Redesigning a three-helix minibinder against a gammaproteobacterial SGNH/GDSL hydrolase

The surface covered by this binder is a long, mostly greasy helix near the start of the target chain, flanked by a second patch built from two more distant stretches of the same chain. The target is an SGNH/GDSL hydrolase family protein from Gammaproteobacteria, possibly one domain of a longer sequence. Every structure and every outcome below is computed, not measured, so experiments could tell a different story.

Target sequence: MLDTLLLITLAPILVWQGRRVRQHTLRLPEAAGQRHGHLGQGRQLRVLVLGDSSAAGVGVSSQDNALAGQLAEQLSGQYQVTWQLLAETGITSAQLLRQLQDTAAQDYDCAVLAIGVNDVTACTADSLWLAQLQSLHETLCATFNVQHIFISAIPPMQHFTALPWPLSGYLGRRARRLNRLTAELAEQSSGLTFMPIDLGVDPQMLAADGFHPSQAAYKLWAEQVAALIKGTAFK

Starting binder sequence: MTVREEKEKFLEKVDELQKEALKGLASSGVSPEDMAFLEFVMKLMRKEARKILDENEDASVDEFKDKLEDLADDFFRKFIFED

Backbone model:
Amino acid sequence: MLDTLLLITLAPILVWQGRRVRQHTLRLPEAAGQRHGHLGQGRQLRVLVLGDSSAAGVGVSSQDNALAGQLAEQLSGQYQVTWQLLAETGITSAQLLRQLQDTAAQDYDCAVLAIGVNDVTACTADSLWLAQLQSLHETLCATFNVQHIFISAIPPMQHFTALPWPLSGYLGRRARRLNRLTAELAEQSSGLTFMPIDLGVDPQMLAADGFHPSQAAYKLWAEQVAALIKGTAFK
Amino acid sequence: MTVREEKEKFLEKVDELQKEALKGLASSGVSPEDMAFLEFVMKLMRKEARKILDENEDASVDEFKDKLEDLADDFFRKFIFED
């Protein structure tokens, strides 16, 4: 979308638009409710959900309607699900890694990771992004005994109604680059799956802030994650 | 044409296009304060781009363009996340 001449020409406008968006963006709260739960019947499955504002449920009022709650409900038909959420609005992959390292050890079967939008907006270097994902993978396996990590794609930021063009194109390009790197890492790693997650481009999939998922988007997101978890063998 | 001359022509084209963009933004009603900010950032980026040109005479045109893309990312990061 942006070639070098266009990118360099527009860069001051990108800076200006980025400042305006930060100053004027509607700030929605994280979803209320408990960030852990136990439900369902059958084989035990222990799930850690971790990430930033989308994992924390910005866009809906209750964790029941956000990713973690919807995921647990969808899995409860086949599993006795124990789930925990570690999420905070505004954090990068580096900040999430620090929080995880400060978290008391506990065993999980799998982890769902939804992080990266703040790495895009903070312009995290490609190599640092990969290093943080590798460290998250190592920590989850070693300290939390996680068998499989499902990494959710950074959403297609070029379609966020909160972001004017050309800023939306610039951030979308960066998001696609980080997603490509993540997919390549996952192909080279055992126990790591990149989830390309398709929520479509319908504005109804965005919350009122034009940036976070709507309730319909969280449901569809959770359905796709649950399908992948159900297709995975855990010991 | 020399590698340096190609790099200079690239920067001249950027300057030309940025001047046209400023005229368009002014006619579309962008505030005087926002116009001043845009001109300030453009001036700073032009200064840094010419420093990259002068300090990297041995770089290819493609390497030079890559360094300019890094500069754009650095400016975006600095102006969005500083305070």

The binder is a minibinder of 83 residues whose three helices all reach the target. Helix 1 lays Phe10, Lys13, Val14, Leu17 and Leu25 along target residues Leu5, Ile8, Thr9 and Ile13, while Gln18 hydrogen-bonds to the backbone there. Helix 2 sets Phe37, Leu38, Val41, Met42 and Met45 against target Pro12, Ile13 and Trp16. Helix 3 crosses from target Thr4 and Ile8 to the second patch, where Phe76 sits among target Leu14, Cys123, Leu167, Tyr170 and Leu171. Target arginines 19, 20, 22, 173 and 174 line the edges. This design is the first current lead.

The first round combines two substitutions, D34G and L68F. Asp34, on helix 2, contacts target Trp16, hydrogen-bonds to it and forms a salt bridge with target Arg20. Leu68, on helix 3, rests against target Ile8. The D34G and L68F change is predicted to hurt binding badly, and the current lead stays. The model offers no dependable placement for this variant, so there are no new contacts to read. Glycine removes a whole side chain and phenylalanine adds bulk; either could plausibly contribute, and this round cannot separate them.

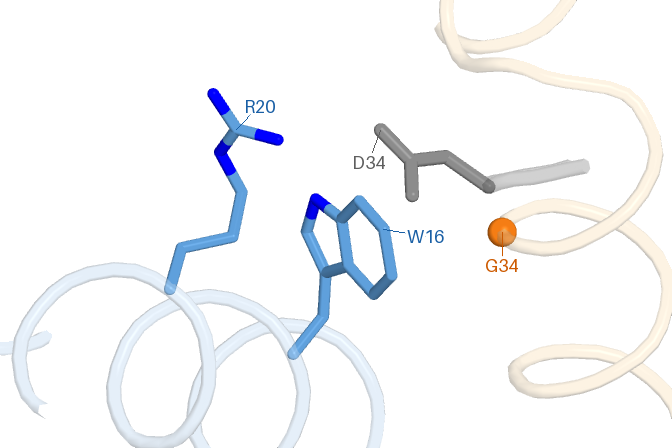
Close-up of D34G near target Trp16 and Arg20, with the old side chain in gray, the new one in orange and the target's residues in blue. Throughout, dashed lines are the polar contacts of just the one model drawn; the text counts only contacts that most of the models share.

The next round pairs F10Y with D34Y. Phe10, on helix 1, covers target Thr4 and Leu5; Asp34 has the Trp16 and Arg20 contacts already described. Against the target, the F10Y and D34Y variant is predicted to perform on par with the current lead, which is kept. Tyr10 now hydrogen-bonds to the backbone of target Leu5 and touches Leu5 and Ile8, but no longer Thr4. Tyr34 stays against Trp16 without the salt bridge. Elsewhere, Gln18 loses its bond to the Ile8 backbone, and Leu25 and Val30 lose contacts with Ile13 and Trp16. The new polar contact may offset some of these losses.

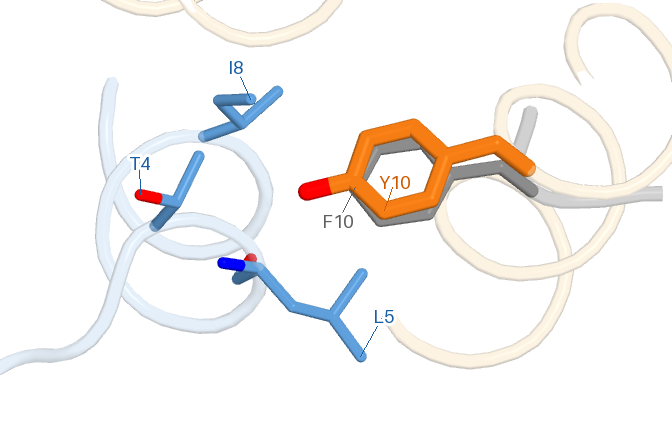
Close-up of F10Y beside target Thr4, Leu5 and Ile8.

F79Y comes next, near the end of helix 3. Phe79 packs against target Val15, and its backbone hydrogen-bonds to target Arg19. From what the model says, F79Y likely has no effect on binding, so the current lead is unchanged. Tyr79 keeps the backbone bond to Arg19 but loses the Val15 contact. The backbone of Glu82 gains a bond to Arg19, while Phe81 lets go of target Ala122. A likely reason for the small effect is that tyrosine keeps the aromatic ring and adds only a hydroxyl.

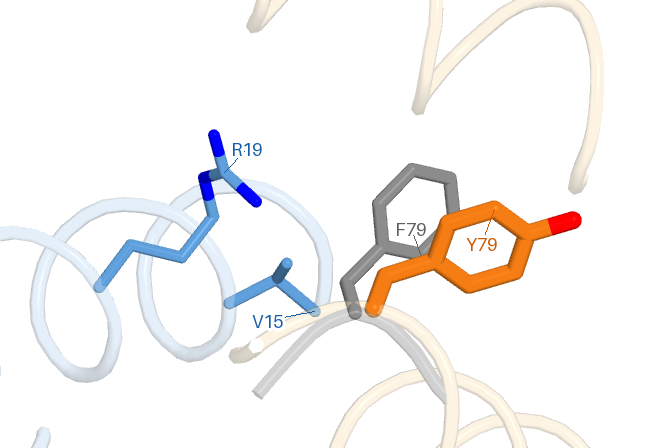
Close-up of F79Y beside target Val15 and Arg19.

Two positions along, F81L replaces an aromatic ring with a smaller aliphatic side chain. Phe81 lies against target Arg22, Thr121 and Ala122. The F81L change is predicted to be neutral for binding, and the current lead carries on. Leu81 makes only slight contact with Arg22 and none with the other two, and Ile80 loses its contact with target Val15. The inference is that the packing of Phe81 contributes little at this edge of the interface.

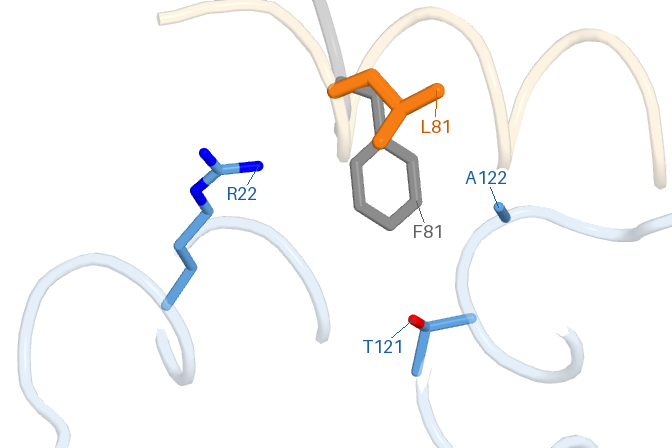
Close-up of F81L beside target Arg22, Thr121 and Ala122.

L38Y tests the middle of helix 2, where Leu38 nestles among target Pro12, Ile13 and Trp16. Against the target, the L38Y variant is predicted to perform worse than the current lead, so the substitution is dropped. Tyr38 still meets Pro12 and Ile13 but not Trp16. Contacts made by Leu25 with Ile13, Val30 with Trp16 and Ile80 with Val15 disappear too. Tyrosine is larger and more polar than leucine, which probably makes it a poorer fit in this greasy setting.

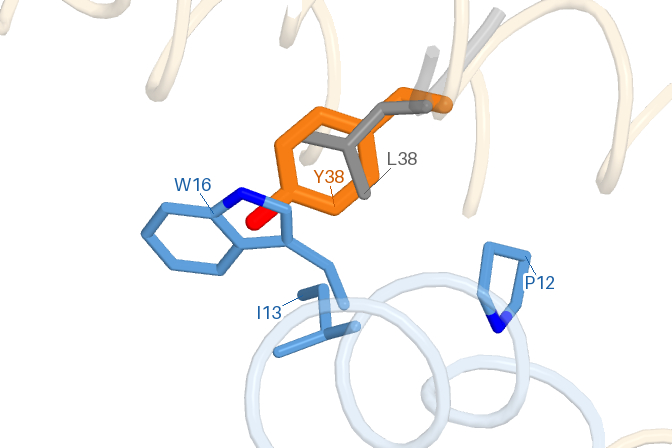
Close-up of L38Y beside target Pro12, Ile13 and Trp16.

L68Q returns to the helix 3 position that sits against target Ile8, this time with no other substitution. From what the model says, L68Q likely diminishes binding, and by a large margin; the current lead remains. Again the variant has no trustworthy predicted placement, so its contacts cannot be compared. The probable reason is polarity: glutamine's amide is a poor match for the isoleucine that leucine was covering.

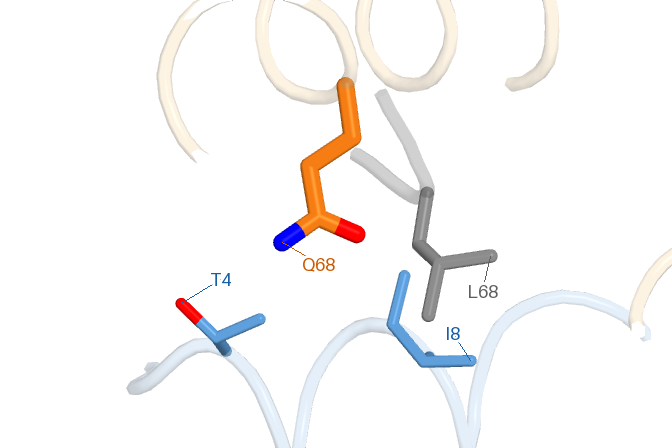
L68Q laid onto the earlier design's pose, beside target Thr4 and Ile8.

L17V trims a side chain on helix 1. Leu17 contacts both Leu5 and Thr9 of the target. The L17V change is predicted to hurt binding, clearly though not drastically, and the current lead stands. Val17 still reaches Thr9 but no longer touches Leu5. Both residues are hydrophobic, so the likely difference is size, valine being the shorter.

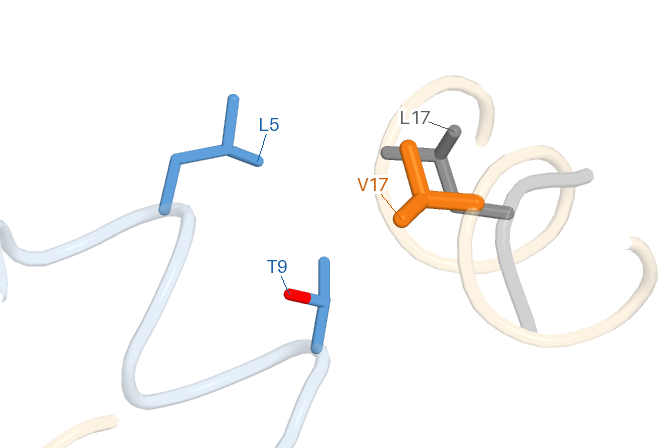
Close-up of L17V beside target Leu5 and Thr9.

Q18T and M42L are then made together. Gln18, on helix 1, packs on target Thr9 and hydrogen-bonds to the backbone of Ile8 and Thr9; Met42, on helix 2, covers target Pro12. Against the target, the Q18T and M42L variant is predicted to perform far worse than the current lead, which is retained. Thr18 keeps only the bond to the Thr9 backbone, and Leu42 just grazes Pro12. Phe10 swaps Thr4 for Ile8, and Ile80 loses Val15. Both new side chains reach less far than the old ones, but the lost contacts do not fully explain so large a drop, nor show which substitution matters more.

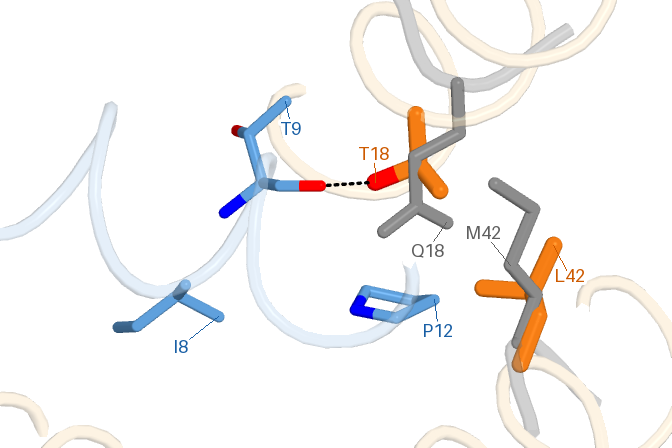
Close-up of Q18T and M42L beside target Ile8, Thr9 and Pro12.

D34I tests position 34 alone. Asp34 still has its contact and hydrogen bond with target Trp16 and its salt bridge with Arg20. From what the model says, D34I likely has no effect on binding, and the current lead is kept. Ile34 packs against Trp16 but gives up both polar interactions. Leu25 also loses Ile13, and Val30 and Leu38 lose Trp16. Hydrophobic contact with the tryptophan may make up for the missing charge pair.

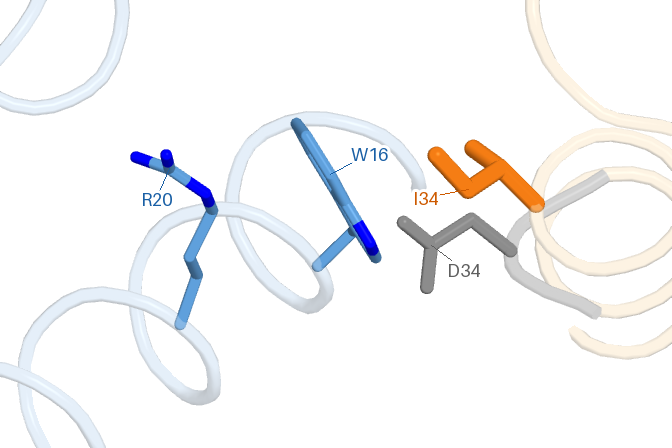
Close-up of D34I beside target Trp16 and Arg20.

F76N changes the helix 3 residue that fills the second patch, where Phe76 packs on target Leu14, Cys123, Leu167, Tyr170 and Leu171. The F76N change is predicted to hurt binding severely, so the current lead is untouched. Asn76 has only faint contacts, with Ala11, Leu14, Val15, Cys123 and Tyr170. Arg77 gains a hydrogen bond to the backbone of Ala122, but Glu69 loses its salt bridge with Arg173, Leu38 loses Pro12 and Ile80 loses Arg19. A small polar side chain probably cannot replace a large aromatic one in this hydrophobic pocket.

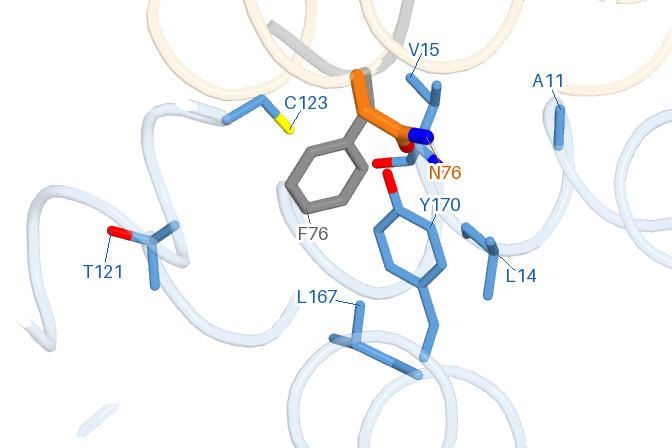
Close-up of F76N beside target Ala11, Leu14, Val15, Thr121, Cys123, Leu167 and Tyr170.

R77A shortens the neighboring side chain. Arg77 lies against target Ala122 and Cys123, with no hydrogen bond or salt bridge to the target. Against the target, the R77A variant is predicted to perform better than the current lead and takes its place. Ala77 keeps both contacts, and Phe76 gains one with Val15, although Glu69 loses its salt bridge with Arg173 and Ile80 loses Val15. One plausible reason is that a small, uncharged side chain suits the small residues here better than a long charged one with no partner.

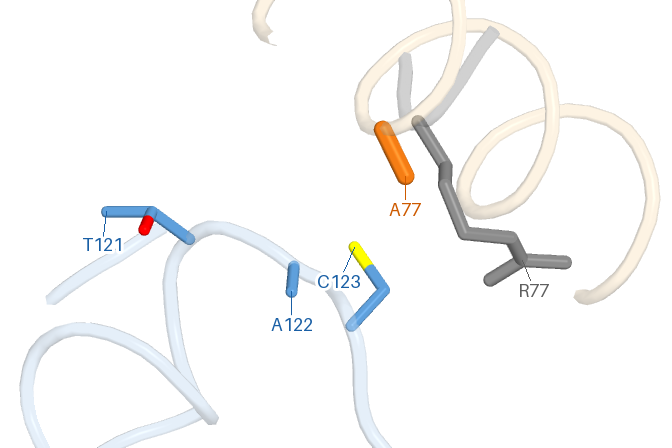
Close-up of R77A beside target Thr121, Ala122 and Cys123.

With Ala77 in place, F10M and V41M are introduced together. Phe10 packs on target Thr4 and Leu5, and Val41, on helix 2, on Pro12. From what the model says, F10M with V41M likely has no effect on binding, and the current lead continues. Met10 holds Leu5 but not Thr4, while Met41 keeps Pro12. Met42 gains Ile13, Met45 gains Ile8 and Leu68 gains Thr4; against that, Leu17 loses Leu5, Leu38 loses Pro12 and Gln18 loses its bond to the Ile8 backbone. Methionine is also hydrophobic, which may be why the exchange balances out.

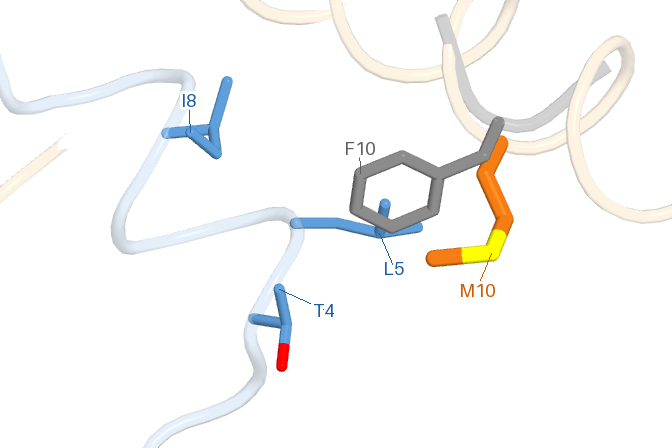
Close-up of F10M beside target Thr4, Leu5 and Ile8.

Q18F and D83N follow as a pair. Gln18 again offers its hydrogen bonds to the Ile8 and Thr9 backbone and its packing on Thr9, while Asp83, in the tail after helix 3, only brushes target Arg22. The Q18F and D83N change is predicted to be neutral for binding, leaving the current lead in place. Phe18 drops the hydrogen bonds and packs on Pro12 instead, and Asn83 lightly touches Arg19. New hydrophobic contact may compensate for the lost polar ones.

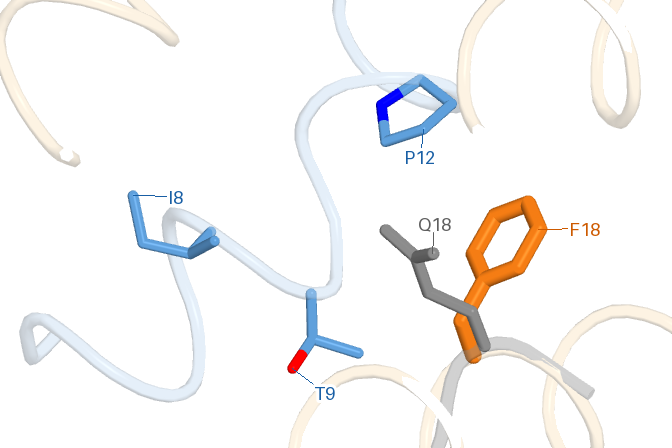
Close-up of Q18F beside target Ile8, Thr9 and Pro12.

I80V and F81H alter adjacent positions at the end of helix 3. In the current lead, Ile80 packs on target Gly18 and its backbone hydrogen-bonds to Arg22; Phe81 packs on Thr121 and Ala122. Against the target, the I80V and F81H variant is predicted to perform better than the current lead and replaces it. Val80 keeps its earlier contacts and adds Val15. His81 hydrogen-bonds to Thr121, touches Asn118, Thr121 and Ala122, and bonds to Arg22 through its backbone. The Phe79 backbone bonds to Arg19, while Phe76 loses Val15. Histidine's polar ring may suit Thr121 better than phenylalanine's, but the two substitutions are not tested apart.

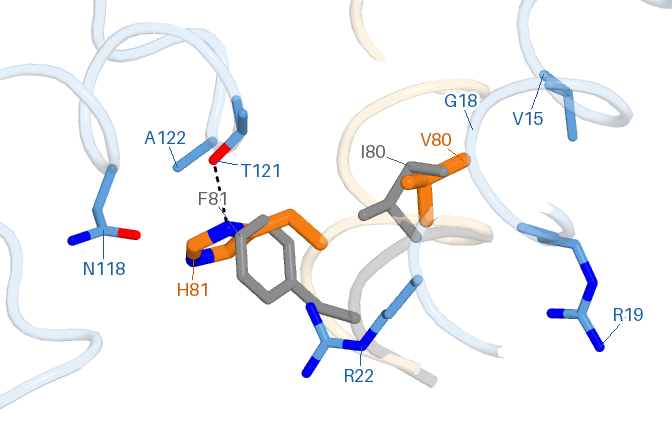
Close-up of I80V and F81H beside target Val15, Gly18, Arg19, Arg22, Asn118, Thr121 and Ala122.

K65R exchanges one positively charged residue for another on helix 3, where Lys65 packs on target Thr4. From what the model says, K65R likely has no effect on binding, and the current lead holds. Arg65 makes the same contact with Thr4. Both side chains are long and carry the same charge, which fits the lack of change.

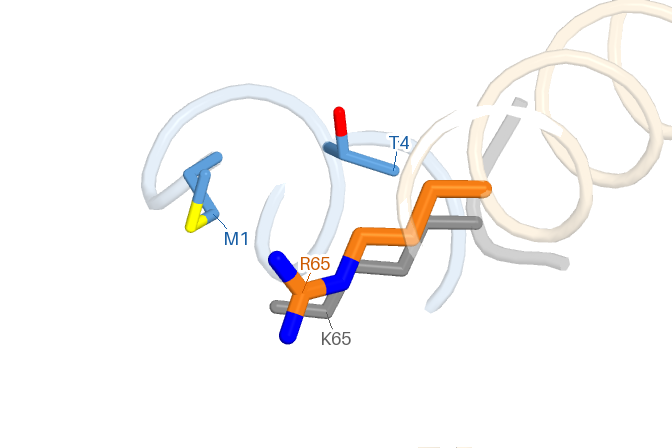
Close-up of K65R beside target Met1 and Thr4.

The best design overall therefore carries R77A, I80V and F81H, and is predicted to bind better than the starting design.

Final binder sequence: MTVREEKEKFLEKVDELQKEALKGLASSGVSPEDMAFLEFVMKLMRKEARKILDENEDASVDEFKDKLEDLADDFFAKFVHED

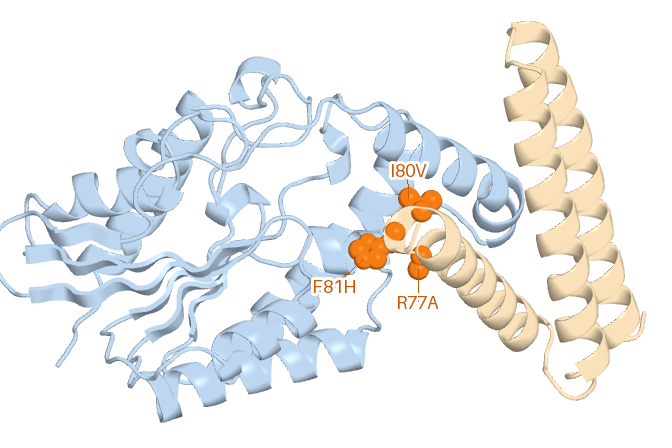
The whole final complex, with the target in pale blue, the binder in pale orange and the side chains that differ from the start as orange spheres.

Taken together, the predictions favor a binder that keeps closely fitted hydrophobic side chains on the target's first long helix. Leucine is preferred at position 17, where valine is too short to hold Leu5, and at position 38, where tyrosine loses Trp16. Leucine at 68 also looks important: glutamine alone is strongly disfavored, and phenylalanine fares badly too, though only alongside D34G. Position 76 needs a large aromatic residue for the pocket around Leu167, Tyr170 and Leu171, and a small polar one is best avoided.

Other positions are more forgiving. Position 34 tolerates isoleucine, so its salt bridge with Arg20 seems dispensable; glycine there remains suspect but unproven. Positions 10 and 41 appear to accept other hydrophobic side chains, position 79 accepts tyrosine, and position 65 works with either long, positively charged residue. At 18, phenylalanine seems acceptable and threonine doubtful, since each was tried only with a partner.

Beside Ala122 and Cys123, the predictions favor a small, uncharged residue at 77 over arginine. At the end of helix 3, valine at 80 with histidine at 81 is favored as a pair, with the share of each unknown. Phe37, which covers Val15, Trp16 and Arg19, was never varied, so its importance is only suggested by its contacts.